The target was the ribonuclease VapC1 from Haemophilus influenzae: MIYMLDTNIIIYLMKNRPKIIAERVSQLLPNDRLVMSFITYAELIKGAFGSQNYEQSIRAIELLTERVNVLYPNEQICLHYGKWANTLKKQGRPIGNNDLWIACHALSLNAVLITHNVKEFQRITDLQWQDWTK

The starting design was a 93-residue minibinder: MKDKEKIEEGLKEFDKKFDEYLEKAKEIAPTKEFAKEAERDIEEAKKKVKKFAEENDSYEKVKEFYRRNHDALIVYFALKSLGEVEELEKKNQ

Backbone model:
């Protein structure tokens, strides 16, 4: 199974409960993949540029991505984006732009999106998601 | 090699890999307390893997248990470092 961490759960775990993610990672099967979208990686890099400890933050991100691999887009992500951006707009409840790209990246891979922001992502009915903060 | 011999050789290799990771964790340590926690948690992980190896006669099961614990430490300390840097910057405002 491919498990994609979104930016929201990474930030949540940084601030609150990183031990929970360690327990979940220890339960992954050998063929399970733990990944992040290039969008999430870019947001982490943005945070590093905003830090007084840039070099240390980059080193920590590098260690994280050794286990939580960064995936770059395939062509299917754009089709999912066009569909869901329009669908949510017609419902009058758009989702944040980066969150939509991350969800569409997960859809393109048939991945399970790992997020704490369940209320936003549950509106994308094709998306598989879990909240690992439980 | 018999599985018991593989396990004994493997434990030495796993300890070396835990020590290699400890050095990386120290490089990202925002505080001395972080580094002390990493030292404690890595020593605890070594003890857990050794105890598991005493209770199991399968090298593959011992290797899997090692990998799960090692992977969990990687993710934990990377995230903890990023969070502690952010907290220190908030306190310095």

The site lay mainly on the target's helices, where L13, M14, I21, V25, I61, L63 and L64 formed a hydrophobic surface, bordered by the charged K15 and R67 and a polar loop carrying S51 and Q52. The binder laid its third helix across this surface, while its first helix met the edge around target L63. All structures and binding outcomes described here were computed rather than measured. Each variant was compared with its parent, the best design up to that point.

The first variant carried A29->L/A72->F. In the parent, the backbone of loop residue A29 hydrogen-bonded to target Q56, and A72, in the third helix, rested against target A22. Following these changes, the complex showed greatly impaired predicted binding. F72 reached target I21, A22 and V25, but L29 only grazed target Q56, which lost its hydrogen bonds to binder positions 28 and 29. The larger side chains may have disturbed a close fit, although neither could be blamed individually.

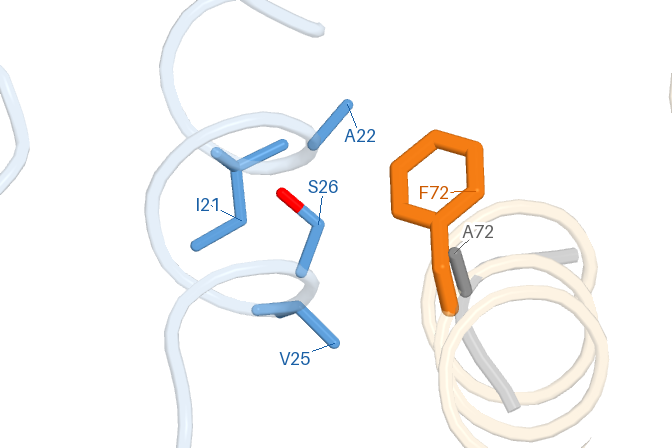
A72->F is shown beside target I21, A22 and V25, with the old side chain gray, the new one orange and the target residues blue. Each close-up shows one of several predicted models, with close polar atoms joined by dashes; the description keeps to bonds found in a majority of the models.

D71->Y replaced a third-helix aspartate that formed a salt bridge with target R67. In this variant, the binder's modelled hold on the target was weaker. The tyrosine lay against target V25 and R67 and hydrogen-bonded to the arginine's backbone. These contacts apparently did not repay the loss of a negative charge beside a positive one.

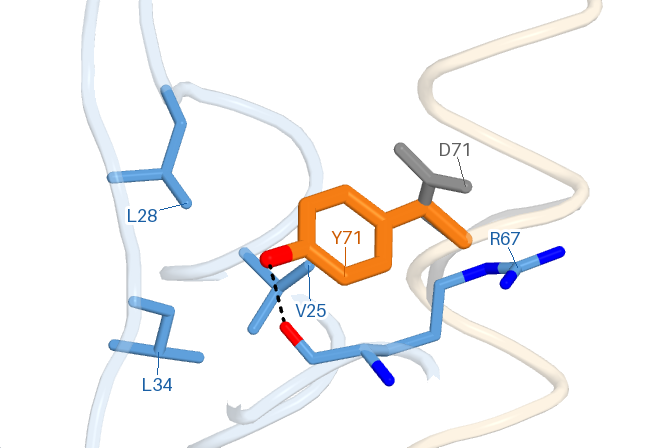
D71->Y is shown with target V25, L28, L34 and R67.

Farther along the helix, E89->H changed a glutamate that fitted against the target loop, hydrogen-bonding to S51 and the backbone of Q52. With histidine in place, predicted binding fell. H89 still touched target Q52 but made neither bond, suggesting that its ring could not reproduce the geometry of the carboxylate.

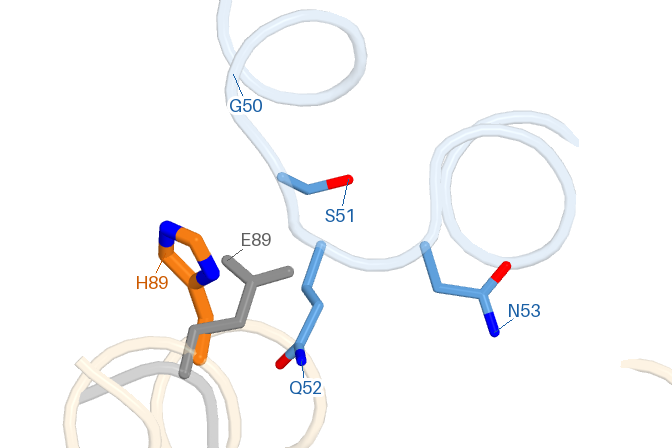
E89->H is shown beside target G50, S51, Q52 and N53.

R68->N shortened a third-helix residue that leaned on target S26. The binder ended up binding about as well as before in the prediction. Asparagine kept that contact and added hydrogen bonds to the backbone of target S26 and L28. Such bonds can bring little net gain, because polar groups must give up bonds to water to form them.

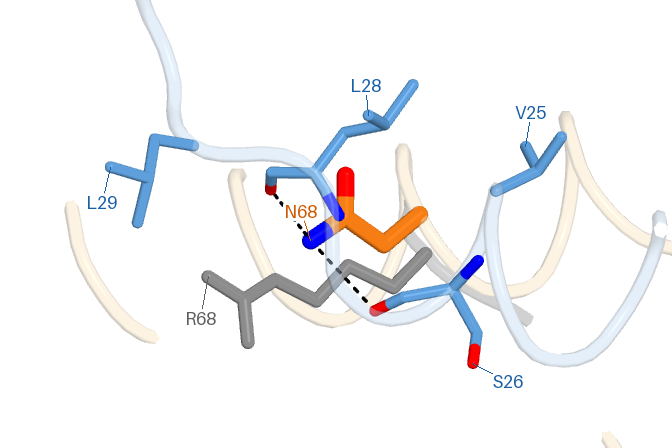
R68->N is shown with target V25, S26, L28 and L29.

E86->Q removed the charge from a third-helix glutamate paired with target K15. Following this change, the complex showed impaired computed binding. Q86 instead touched target G47 and S51 and bonded to the backbone of target L44, while binder E89 lost its hydrogen bond to S51. Since glutamine and glutamate are nearly the same size, the missing salt bridge was a likely cause.

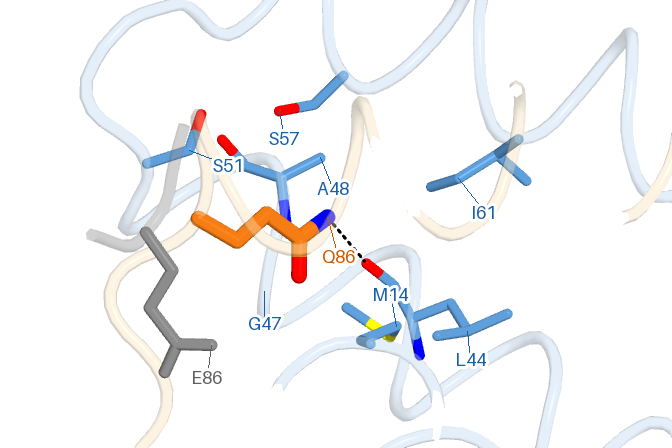
E86->Q is shown among target M14, L44, G47, S51 and S57.

R68->Y put an aromatic ring in place of the arginine next to target S26. In this variant, the predicted hold on the target was weaker. Y68 still met S26 and hydrogen-bonded to the backbone of target L28, while binder E64 and Y76 lost contact with target P30 and A22, respectively. A rigid ring may have been harder to accommodate than a flexible arginine or a small asparagine.

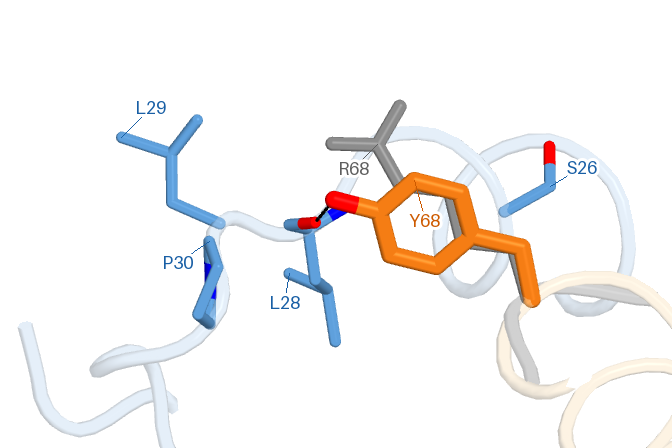
R68->Y is shown with target S26, L28, L29 and P30.

R68->T offered target S26 a small, branched polar neighbour instead of arginine. With threonine in place, computed binding stayed level. T68 preserved the S26 contact, so the positive charge seemed dispensable. The contacts with target P30 and A22 that had lapsed with tyrosine lapsed here too, making them a poor explanation for the tyrosine result.

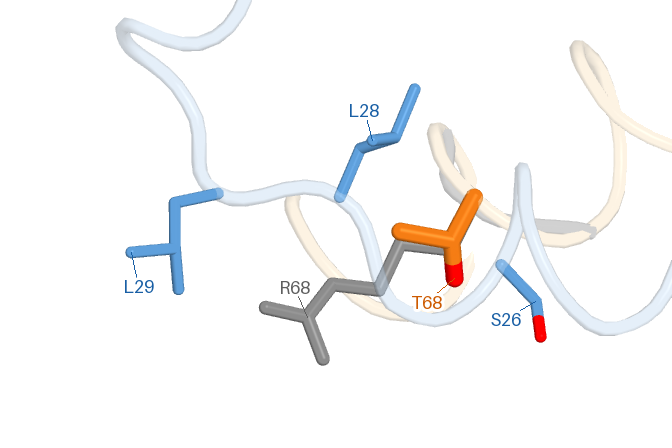
R68->T is shown with target S26, L28 and L29.

G10->V/A72->G combined a change at a first-helix glycine that had no steady target contact with removal of the methyl group facing target A22. The binder was predicted to end up binding about as well as before. V10 stayed off the interface, and G72 only brushed target A22 and V25. Salt bridges appeared from binder E37 and D41 to target K19, so the lost packing may have been either minor or offset.

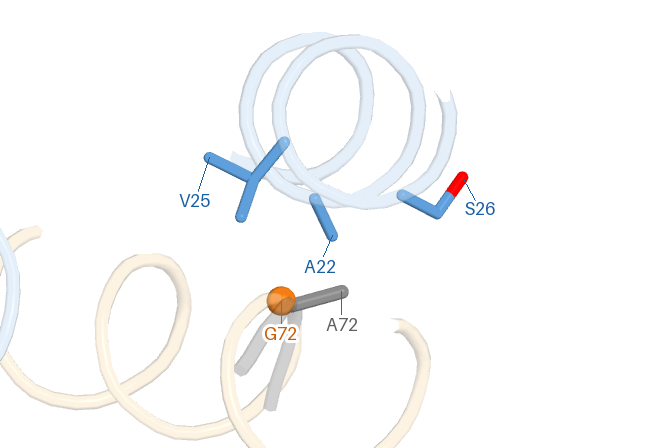
A72->G is shown beside target A22, V25 and S26.

V85->Q lengthened a third-helix residue that scarcely reached target S51, Q56 and S57. Following this change, the complex showed improved predicted binding, and the variant became the parent. Q85 lay against target Q56 and hydrogen-bonded to both the side chain and backbone of target S57. Its amide probably supplied the reach and polarity that valine lacked, outweighing the loss of hydrogen bonds from binder I28 to target Q56 and from binder E89 to target S51.

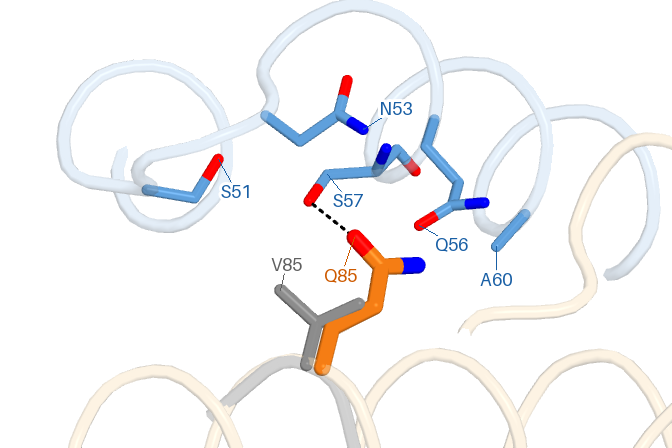
V85->Q is shown with target S51, N53, Q56 and S57.

E89->D shortened by one methylene the glutamate that still touched target S51 and bonded to the backbone of target Q52. In this variant, the modelled hold was slightly stronger, and the change was carried forward with Q85. D89 restored the hydrogen bond to S51 and added one from its own backbone to Q52. Nearby, binder Q85 traded its bond with the side chain of target S57 for one with target Q56. The shorter carboxylate seemed to fit the loop a little more closely.

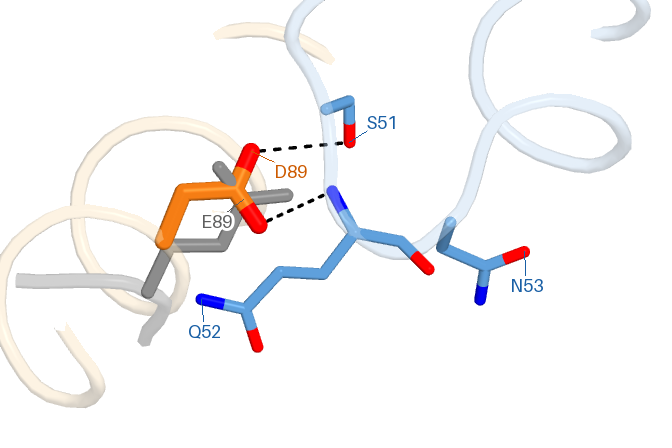
E89->D is shown beside target S51, Q52 and N53.

D57->G/I74->L altered a loop residue with no lasting target contact and a third-helix isoleucine lying against target L63 and R67. With both changes in place, predicted binding stayed level, and neither was kept. G57 remained clear of the target, and L74 met the same partners as isoleucine, consistent with an even exchange of similar hydrophobic groups.

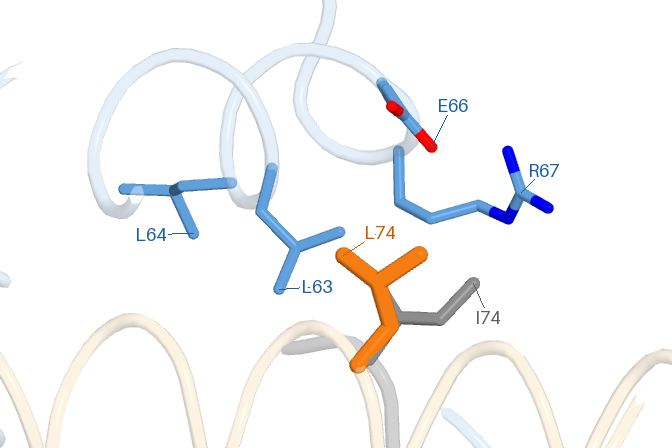
I74->L is shown with target L63, L64, E66 and R67.

Y21->L/I74->L paired the same change at position 74 with replacement of a first-helix tyrosine, which in this parent touched target L63 and hydrogen-bonded to target E66. The binder ended up binding better in the prediction, and both changes entered the parent. The two leucines rested on target L63, giving up the tyrosine's bond to E66 and the isoleucine's contact with target R67. They may have fitted around L63 more comfortably, although the contacts alone did not explain the gain. The preceding variant hinted that position 21 mattered, but Y21->L was never tested by itself.

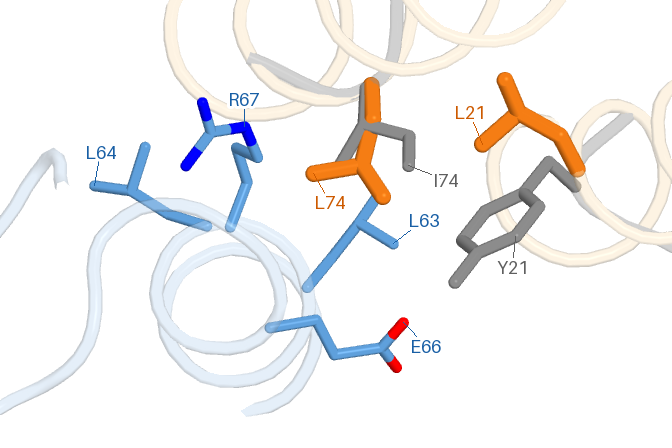
Y21->L/I74->L is shown with target L63, L64, E66 and R67.

L74->V then trimmed one of the leucines on target L63. Following this change, the complex showed essentially unchanged computed binding. Valine still reached L63, and a salt bridge appeared between binder E27 and target R59. A smaller hydrophobic side chain appeared sufficient at this position.

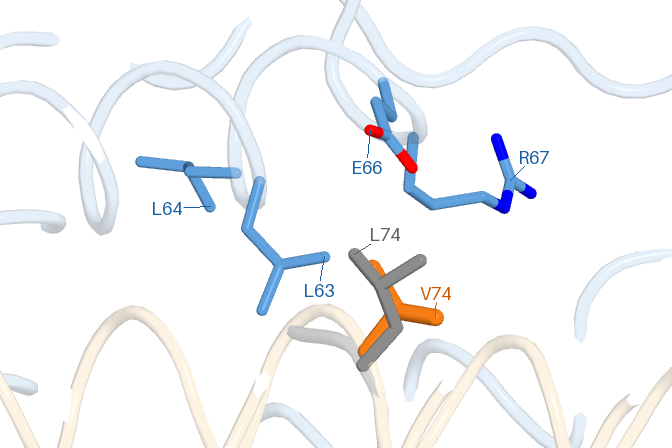
L74->V is shown with target L63, L64, E66 and R67.

K2->S changed a lysine near the binder's amino terminus that made no steady contact with the target. In this variant, the expected hold was unchanged. Serine did not engage the target either, and the position probably lay too far from the site to matter.

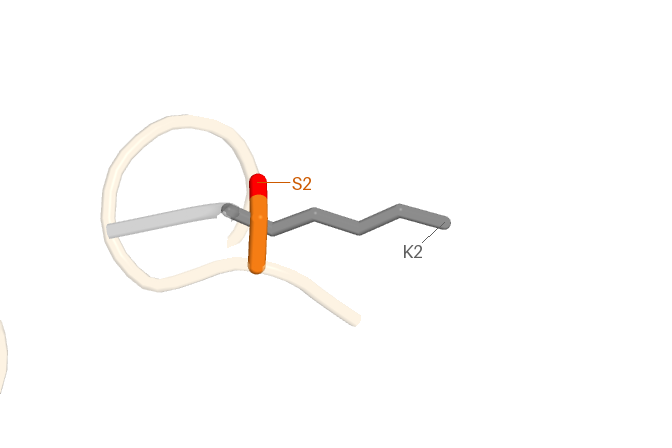
K2->S is shown, with no target residue near enough to be drawn.

L74->M exchanged the leucine against target L63 for a longer, unbranched side chain. With methionine in place, modelled binding stayed level. M74 touched target E66 as well as L63, while binder K24 lost its contact with L63. Position 74 thus seemed to accept aliphatic side chains of several shapes.

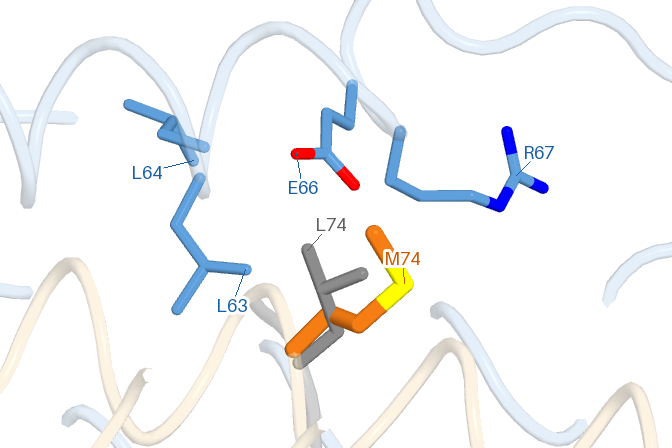
L74->M is shown with target L63, L64, E66 and R67.

R68->L/S81->L made two third-helix positions hydrophobic: R68 had rested on target S26, and S81 had only skimmed target Q56 and A60. The binder was predicted to end up binding worse. L68 touched target S26 and L28, and the backbone of L81 bonded to target Q56, but binder Q85 lost its own bond to Q56 and binder D89 its packing against target Q52. Disturbance of this polar network was a plausible cause, although the effects of the two changes could not be separated.

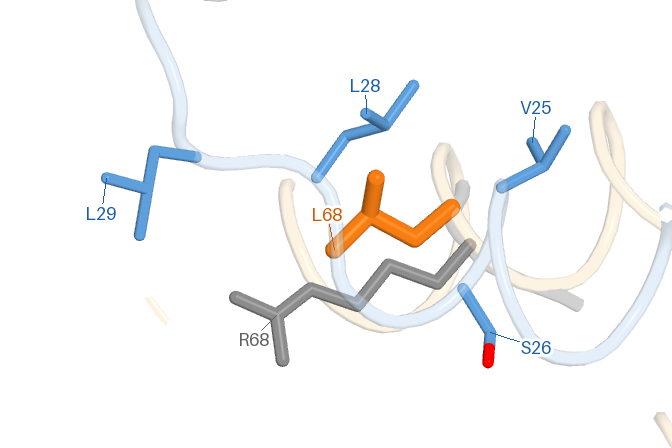
R68->L is shown with target V25, S26, L28 and L29.

L79->I moved the branch point of a third-helix side chain seated among target M14, I21 and L64. Following this change, the complex showed about the same predicted binding. Isoleucine kept those partners and also reached target L13, suggesting that this hydrophobic patch accommodated either isomer.

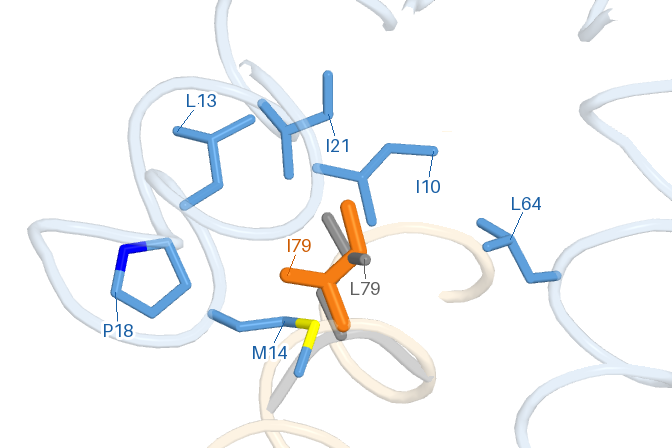
L79->I is shown among target L13, M14, I21 and L64.

Y76->K replaced a third-helix ring lying on target P18 and K19. In this variant, the computed hold on the target was unchanged. Lysine kept the P18 contact, perhaps through its aliphatic stem, but no longer touched K19. The aromatic ring therefore appeared inessential.

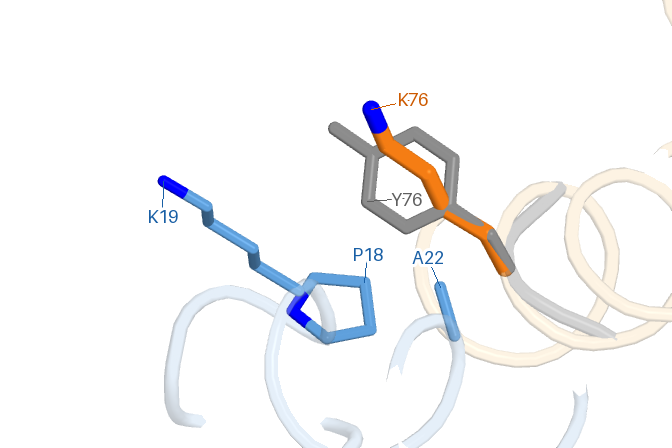
Y76->K is shown beside target P18, K19 and A22.

The best design overall carried Y21->L/I74->L/V85->Q/E89->D. It was predicted to bind far better than the starting design, with a confidently modelled interface, and its sequence was: MKDKEKIEEGLKEFDKKFDELLEKAKEIAPTKEFAKEAERDIEEAKKKVKKFAEENDSYEKVKEFYRRNHDALLVYFALKSLGEQEELDKKNQ

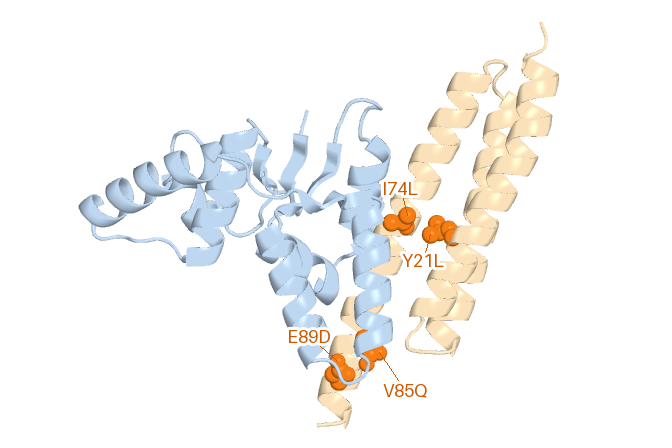
The whole final complex is shown with the target pale blue, the binder pale orange and the side chains that differ from the start as orange spheres.

Taken together, the predictions favored a helix with a hydrophobic middle and well-placed polar groups on either side. Binder V75, A78, L79 and L82 covered the target surface around M14, I21, V25, I61 and L64, although only position 79 was varied, and it accepted isoleucine. Beside target L63, leucines at binder positions 21 and 74 were favored as a pair, with valine or methionine serving about as well at 74. The polar margins called for acidic residues at binder positions 71 and 86, opposite target R67 and K15, a glutamine at 85 long enough to hydrogen-bond near target Q56 and S57, and a carboxylate at 89 for target S51 and Q52, with aspartate slightly preferred.

The predictions disfavored giving up those acidic groups, even where the replacement made new contacts. They tolerated small polar residues at binder position 68 but argued against tyrosine there, against leucines at 68 and 81 together, and most strongly against enlarging both alanines at 29 and 72.